The binder covers a stretch of β-sheet and neighbouring loops on a DUF3194 domain-containing protein from Thermoplasma. This surface has exposed hydrophobic side chains beside small serines, with charged residues around the rim. All structures and binding effects described here come from computation rather than experiment.

Target sequence: MTLCAMYNISMAGSHPTTICVVMEKFLESFSELYEIVDEDDPDIMMDFISKFARTDEIMPDDKTVGFVVINADKRLMSVSFSDIDENMKRVIKATAEKFKNKGFKVETDL

Starting minibinder, 65 residues: MSAAEKKYRKLAKEKGLELKVKTVYDADDDPVSLFKFYRNGRLKAPYLYDEDEPDDFPDYLKRYI

Computed backbone of the complex, before any changes:
Amino acid sequence: MTLCAMYNISMAGSHPTTICVVMEKFLESFSELYEIVDEDDPDIMMDFISKFARTDEIMPDDKTVGFVVINADKRLMSVSFSDIDENMKRVIKATAEKFKNKGFKVETDL
Amino acid sequence: MSAAEKKYRKLAKEKGLELKVKTVYDADDDPVSLFKFYRNGRLKAPYLYDEDEPDDFPDYLKRYI
């Protein structure tokens, strides 16, 4: 059983992108998303997806424990997680709150 | 209840899902509907409704619901 988080990322001029990131990589991916969210170069988002998106087959017993939905044009983010420990919740919330520094409205459900 | 909310409540019922709708506000203070689809109390798919693309249904909702 593999634990994953799902991203739904909407950027200007692009179709929404949905990727699965294994939880072992999620915190790194979330911090990097903050750093790149204002970049206009589509190659930067493609590199992010290549680095973090799960490429192996998703199995029926795999479990999605959270979702990050982000719309960069609207400056709106929704973060929902379940079945994660309190230390992980604290780090996720702290990272999500940093997006307010870039003008985002941030909703969390942890 | 908006037309989008009625549409997605019907879809949720057809798929055996519970739908919760929350109004959130974007950076310009414009309201945005956040649709959350649950099965057996577990979140399966959140969706930020895009009123500029009212007939779009995200591929991941079709795939994971």

Three binder strands lie against a patch formed by target F67, V69, L76 and S78, with salt bridges to target D83, K105, E107 and D109. The binder's second helix reaches target M6, N8 and T18. Each design is made from, and compared with, the best one so far, called the working design.

## Design 1: position 22

The substitution is K to R at position 22, where the first-strand lysine forms a salt bridge with target E107. Predicted affinity is lower, so lysine stays. Arginine keeps the bridge, and binder Y60 adds a hydrogen bond to target N8, so the contacts do not explain the loss.

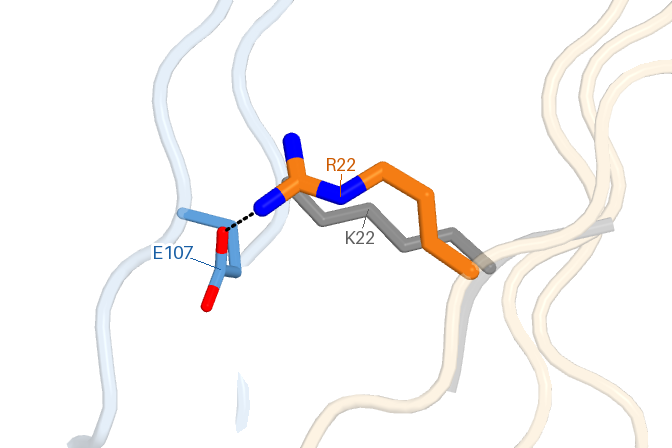
K to R at position 22, with the old side chain in gray, the new one in orange and target E107 in blue. Dashes in these pictures mark polar contacts in a single prediction; the text counts only contacts that most of the models share.

## Design 2: position 25

Y to Q at position 25 replaces a first-strand tyrosine that only grazes target L76 and K105. The modelled interaction gets weaker, and tyrosine is retained. Glutamine makes the same marginal contact. Tyrosine favors β-structure, so it may matter more for supporting the strand than for touching the target.

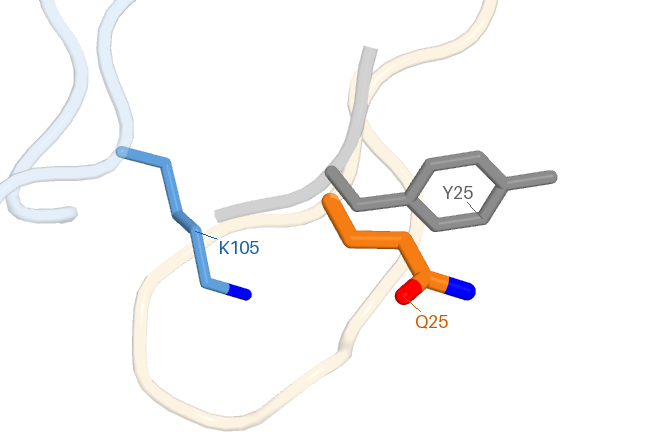
Y to Q at position 25, beside target K105.

## Design 3: positions 24, 38 and 46

This design combines V to Y at position 24, Y to N at position 38 and P to D at position 46. The valine rests against target L76 and E107, the tyrosine brushes target D109, and the proline sits on target F67 and V69.

The combination is predicted to weaken binding greatly and is discarded. No reliable bound arrangement emerges, so new contacts cannot be assigned. Crowding at position 24 or a charge against the hydrophobic patch could be responsible.

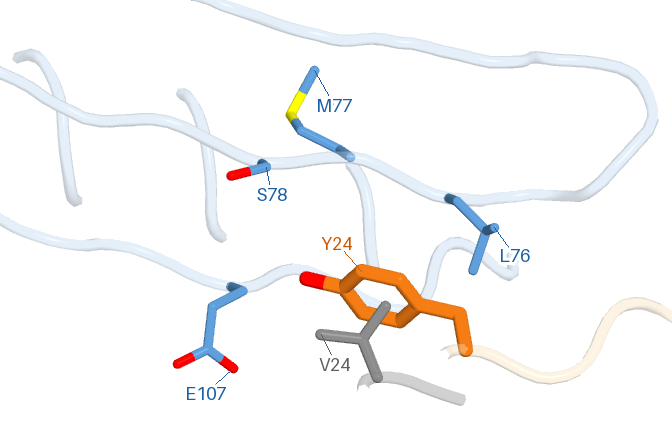
V to Y at position 24, with target L76, M77, S78 and E107.

## Design 4: position 54

P to A at position 54 changes a second-helix residue with no consistent target contact. Predicted affinity is higher, and this becomes the working design. Alanine also stays clear of the target, but binder E53 now meets target P16, while binder L34 contacts target E107 and binder K36 forms a salt bridge with it. Unlike proline, alanine can donate a backbone hydrogen bond, which may help the helix settle.

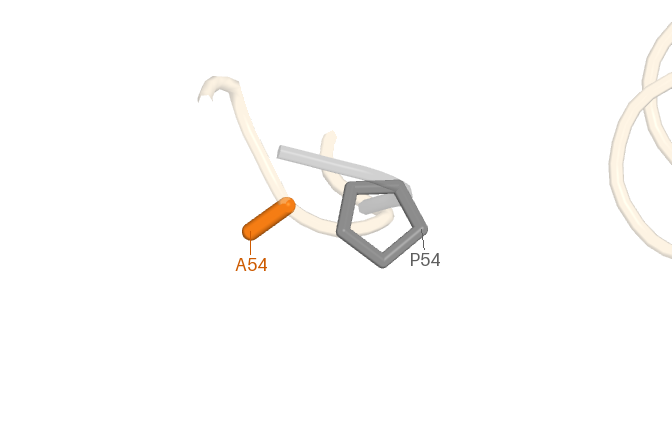
P to A at position 54, with no target residue near enough to show.

## Design 5: positions 32 and 48

V to W at position 32 comes with L to Q at position 48. The second-strand valine touches target L76, and the third-strand leucine lies against target V69 and L76. The modelled interaction gets weaker, so neither is carried forward.

Tryptophan extends to target K74, and glutamine keeps leucine's partners while hydrogen bonding to target S78. However, binder P46 loses target V69, and binder L34 and K36 lose target E107. These losses may outweigh the gains.

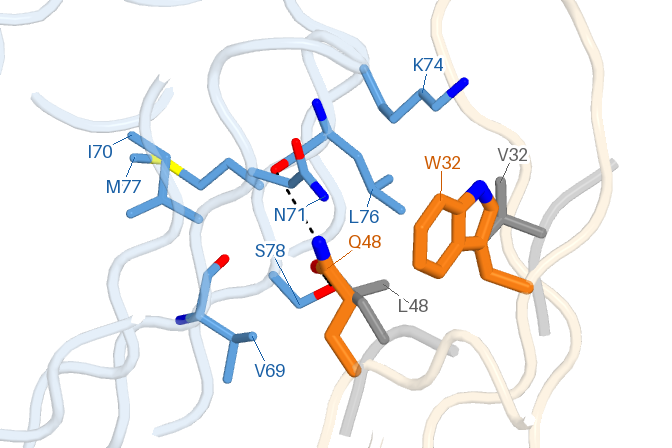
L to Q at position 48 and V to W at position 32, near target V69, K74, L76 and S78.

## Design 6: positions 36 and 48

Here K to R at position 36 accompanies L to Q at position 48. The second-strand lysine bridges to target E107 and D109, while the leucine covers target V69 and L76. Predicted affinity is much lower, and the working design stands.

Of those target partners, arginine keeps only D109 and glutamine only V69. Binder R42 also loses its hydrogen bond to the backbone of target T64. The amide may be giving up hydrophobic contact without finding a polar partner, though its effect is not isolated.

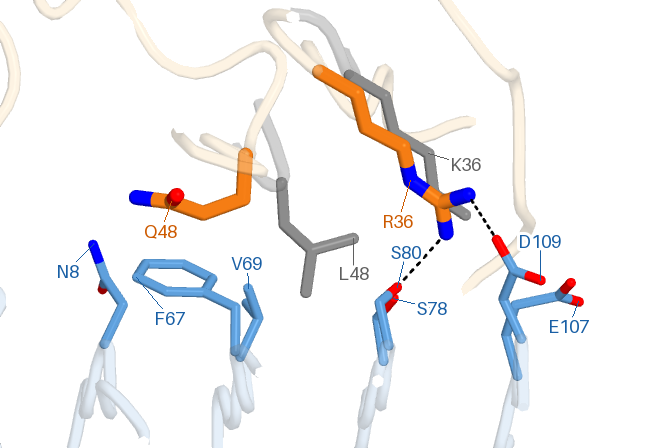
K to R at position 36 and L to Q at position 48, with target V69, S78, E107 and D109.

## Design 7: positions 46 and 48

P to L at position 46 is paired with L to Q at position 48. Both old residues touch target V69, with the proline also on target F67 and the leucine on target L76. The pair is predicted to strengthen binding, and both substitutions are kept.

Binder L46 reaches target S78 as well as F67 and V69. Binder Q48 hydrogen bonds to target S78 and the backbone of target V69 and L76, although binder K36 loses its salt bridges. Replacing proline plausibly fills the patch better and lets the strand place glutamine where its amide is satisfied.

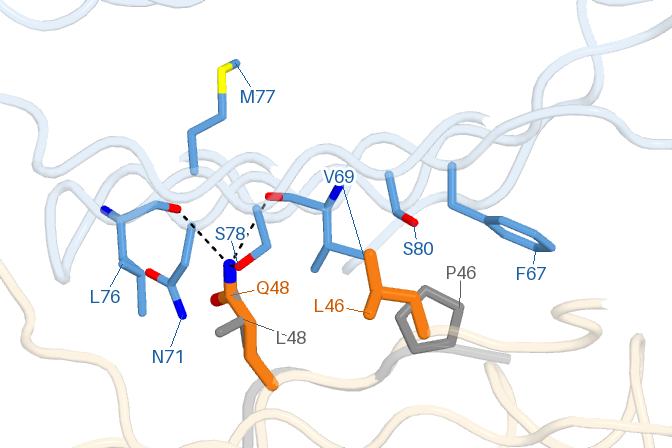
P to L at position 46 and L to Q at position 48, against target F67, V69, L76 and S78.

## Design 8: positions 48, 60 and 63

The substitutions are Q to L at position 48, Y to F at position 60 and R to L at position 63. The glutamine holds the hydrogen bonds just described, the tyrosine contacts target N8 and T18, and the arginine has no regular target partner.

Predicted affinity is lower, so all three are dropped. Leucine at 48 still touches target V69 and L76, but its side chain cannot hydrogen bond, and phenylalanine only skims target T18. Either loss could contribute.

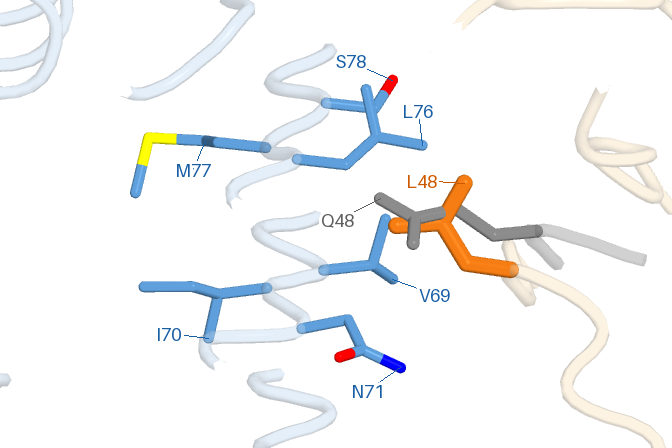
Q to L at position 48, among target V69, L76 and S78.

## Design 9: positions 32, 36 and 43

This design makes V to W at position 32, K to R at position 36 and L to I at position 43. The valine touches target L76, the lysine now lacks a steady partner, and the third-strand leucine touches target F67. The modelled interaction gets stronger, and all three enter the working design.

Tryptophan spans target K74 and L76, and arginine hydrogen bonds to target S80. Isoleucine contacts target F67, S80 and F81, with a backbone hydrogen bond to target S82. Broader coverage and a strand-favoring β-branched residue probably help, but no single substitution can take the credit.

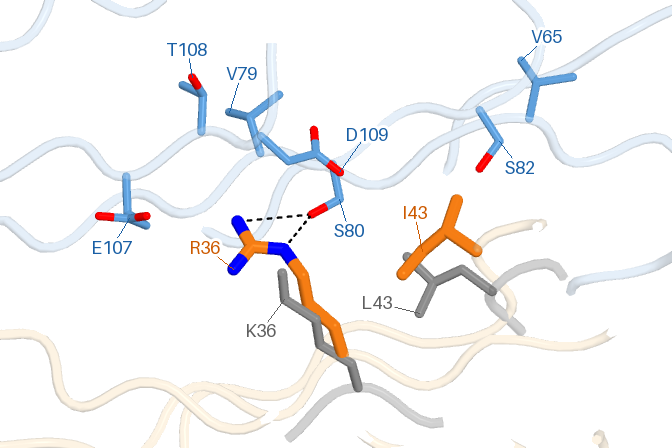
L to I at position 43 and K to R at position 36, near target S80, S82 and D109.

## Design 10: positions 29, 45 and 48

D to V at position 29 joins A to L at position 45 and Q to M at position 48. The aspartate pairs with target K105, the alanine lightly touches target F67, and the glutamine hydrogen bonds to target V69, L76 and S78.

Predicted affinity is far lower, and the set is rejected. The binder cannot be placed with confidence, so explanations are tentative, but valine cannot form the salt bridge and methionine cannot reproduce the amide's hydrogen bonds.

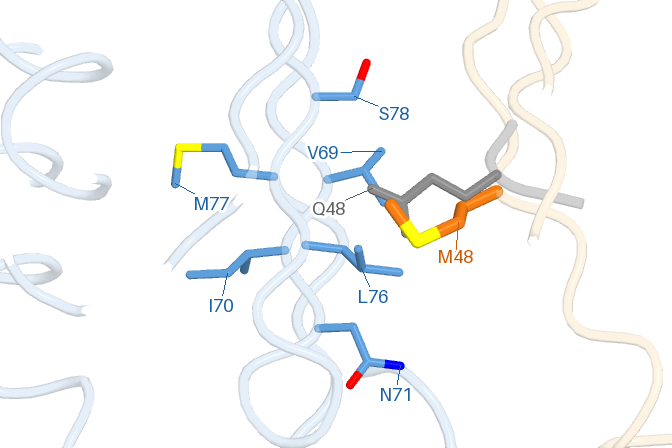
Q to M at position 48, with target V69, L76 and S78.

## Design 11: positions 48 and 64

Q to Y at position 48 replaces the same hydrogen-bonding glutamine, while Y to E at position 64 replaces a helix residue now resting on target M59. The modelled interaction gets much weaker, and neither is kept.

The new tyrosine lies across target V69, L76, M77 and S78, hydrogen bonding to the backbone of the last two. Glutamate finds no lasting contact. Binder V24 loses target L76 and binder L46 loses target V79, so the ring may disturb its neighbours, though the lost helix contact could also matter.

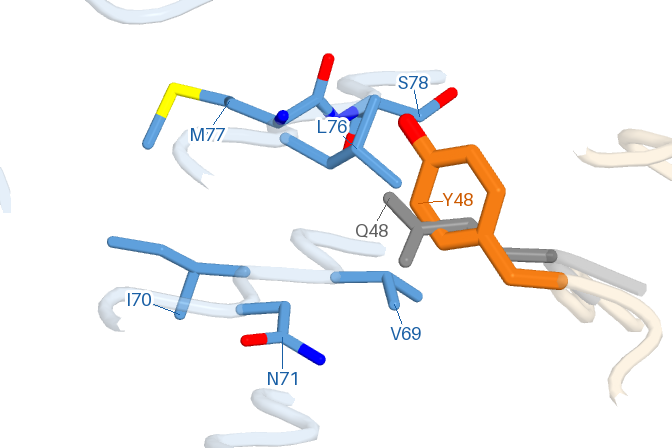
Q to Y at position 48, beside target V69, L76, M77 and S78.

## Design 12: position 46

L to T at position 46 changes a residue spanning target F67, V69, S78 and V79. This alone is predicted to weaken binding sharply, so leucine stays. Threonine reaches only target F67, and binder Q48 loses its hydrogen bonds to the target backbone. This suggests that leucine both covers the patch and helps position the glutamine.

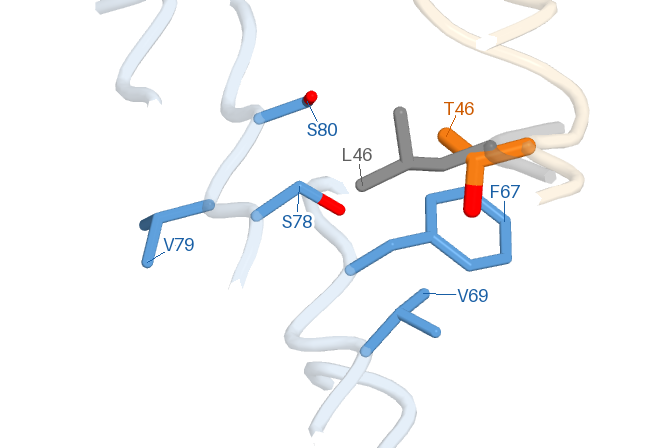
L to T at position 46, with target F67, V69, S78 and V79.

## Design 13: positions 42 and 43

R to K at position 42 is combined with I to Y at position 43. The arginine contacts target S82 and forms a salt bridge with target D83, while the isoleucine sits against target F67, S80 and F81. Predicted affinity is much lower, leaving the working design unchanged.

The binder shifts on the target. Lysine has no stable partner, and tyrosine lies on target T64 and F67 without the backbone hydrogen bond to target S82. The shorter cation, the bulkier ring or both may unseat this end of the strand.

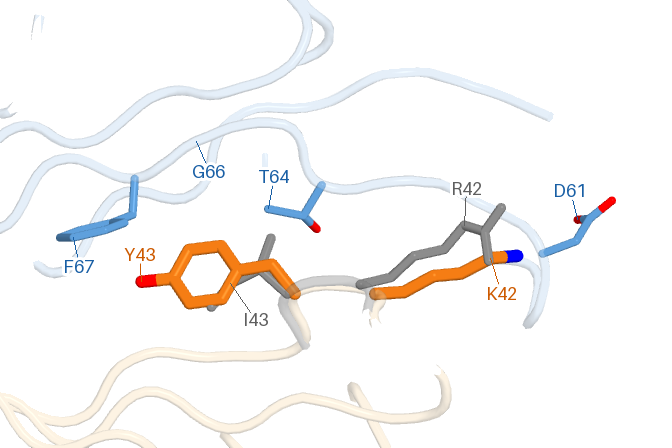
I to Y at position 43 and R to K at position 42, with the old binder overlaid on the new pose near target T64 and F67.

## Design 14: positions 24 and 58

V to I at position 24 comes with P to A at position 58. The valine contacts target L76 and E107, and the helix proline has no persistent target contact. The modelled interaction gets stronger, and both are carried forward.

Isoleucine keeps the same partners, alanine remains off the interface, and binder D26 gains contact with target L76. Slightly fuller packing or a more regular helix could explain the gain.

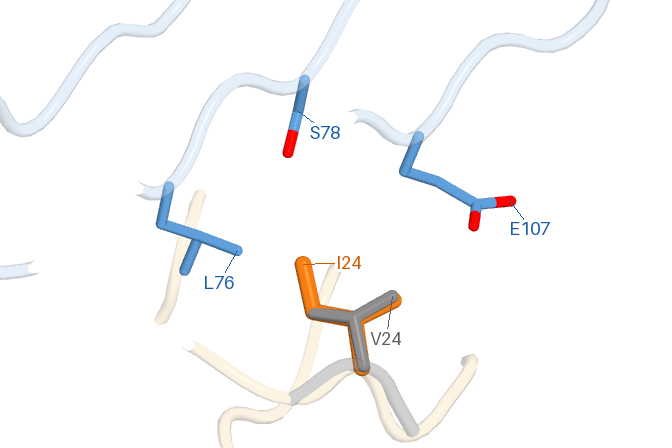
V to I at position 24, next to target L76, S78 and E107.

## Design 15: position 32

W to Y at position 32 swaps the ring lying against target K74 and L76. Predicted affinity is about the same, and tryptophan stays. Tyrosine keeps both partners, suggesting that either aromatic covers this spot adequately, even though binder Q48 loses its hydrogen bond to target L76.

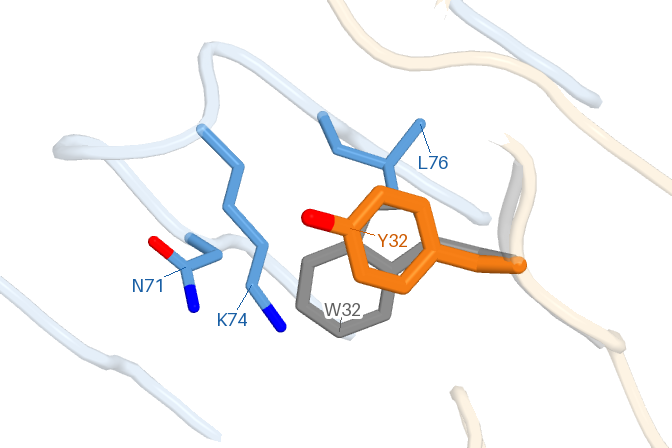
W to Y at position 32, with target N71, K74 and L76.

## Design 16: positions 36 and 46

This design pairs R to Y at position 36 with L to M at position 46. The arginine now only brushes target S80 and D109, while the leucine covers target F67, V69 and S78 through S80. The pair is predicted to weaken binding and is set aside.

Tyrosine settles against target S80 and D109, but methionine misses target S80, and binder Q48 loses its bond to target L76. Flexible methionine may fit less snugly, though the contacts do not identify a clear cause.

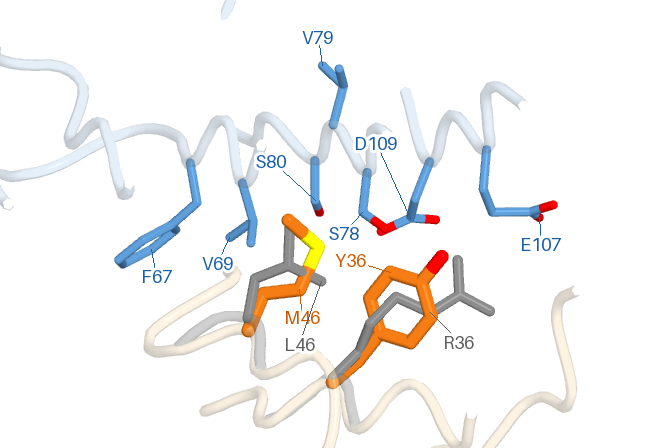
L to M at position 46 and R to Y at position 36, near target F67, V69, S80 and D109.

## Design 17: position 45

A to M at position 45 enlarges a third-strand residue that scarcely reaches target F67. The modelled interaction gets far weaker, so alanine stays. Methionine contacts target P60, and binder Y60 and Y64 meet target M59. These gains do not explain the result, but accommodating a long side chain here may strain the fit.

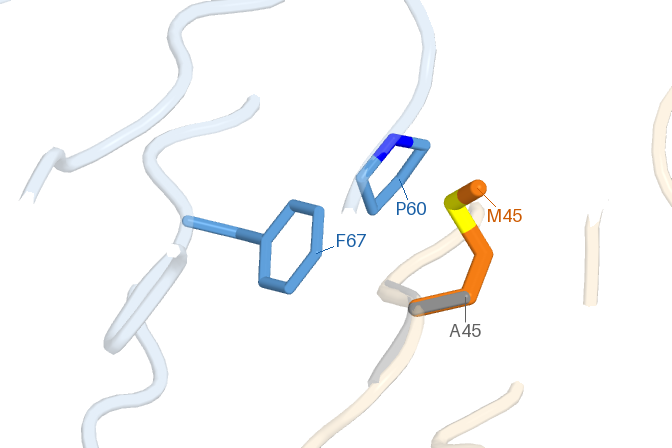
A to M at position 45, beside target P60 and F67.

## What the predictions favor

Design 14 is the best overall, with a confidently modelled interface and much higher predicted affinity than the start. It carries binder I24, W32, R36, I43, L46, Q48, A54 and A58.

Final sequence: MSAAEKKYRKLAKEKGLELKVKTIYDADDDPWSLFRFYRNGRIKALYQYDEDEADDFADYLKRYI

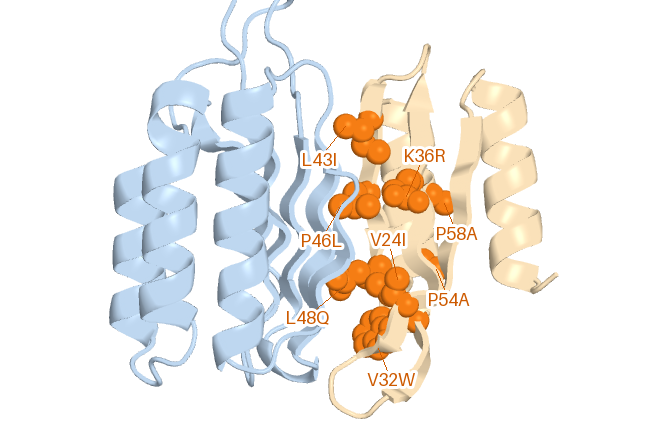
The final complex, with the target in pale blue, the binder in pale orange and side chains that differ from the start as orange spheres.

The predictions favor branched aliphatic side chains across the target's sheet: binder L46 over target F67 and V69, binder I43 between target F67 and S82, and binder I24 on target L76. Either tryptophan or tyrosine suits position 32. Glutamine at 48 is favored in company with leucine at 46, where it can hydrogen bond to the target backbone.

At the rim, the favored design keeps binder K22, D29 and R42 paired with target E107, K105 and D83, respectively. It also retains tyrosine at 25 and has alanines in place of the helix prolines at 54 and 58, with only 54 tested alone.

The predictions argue against a small polar residue at 46 or a long side chain at 45. Tyrosine at 24, 43 or 48 also fares poorly, though always alongside other substitutions. Extra contacts are no guarantee of higher predicted affinity, so preserve the hydrophobic packing and the hydrogen bonds it appears to support.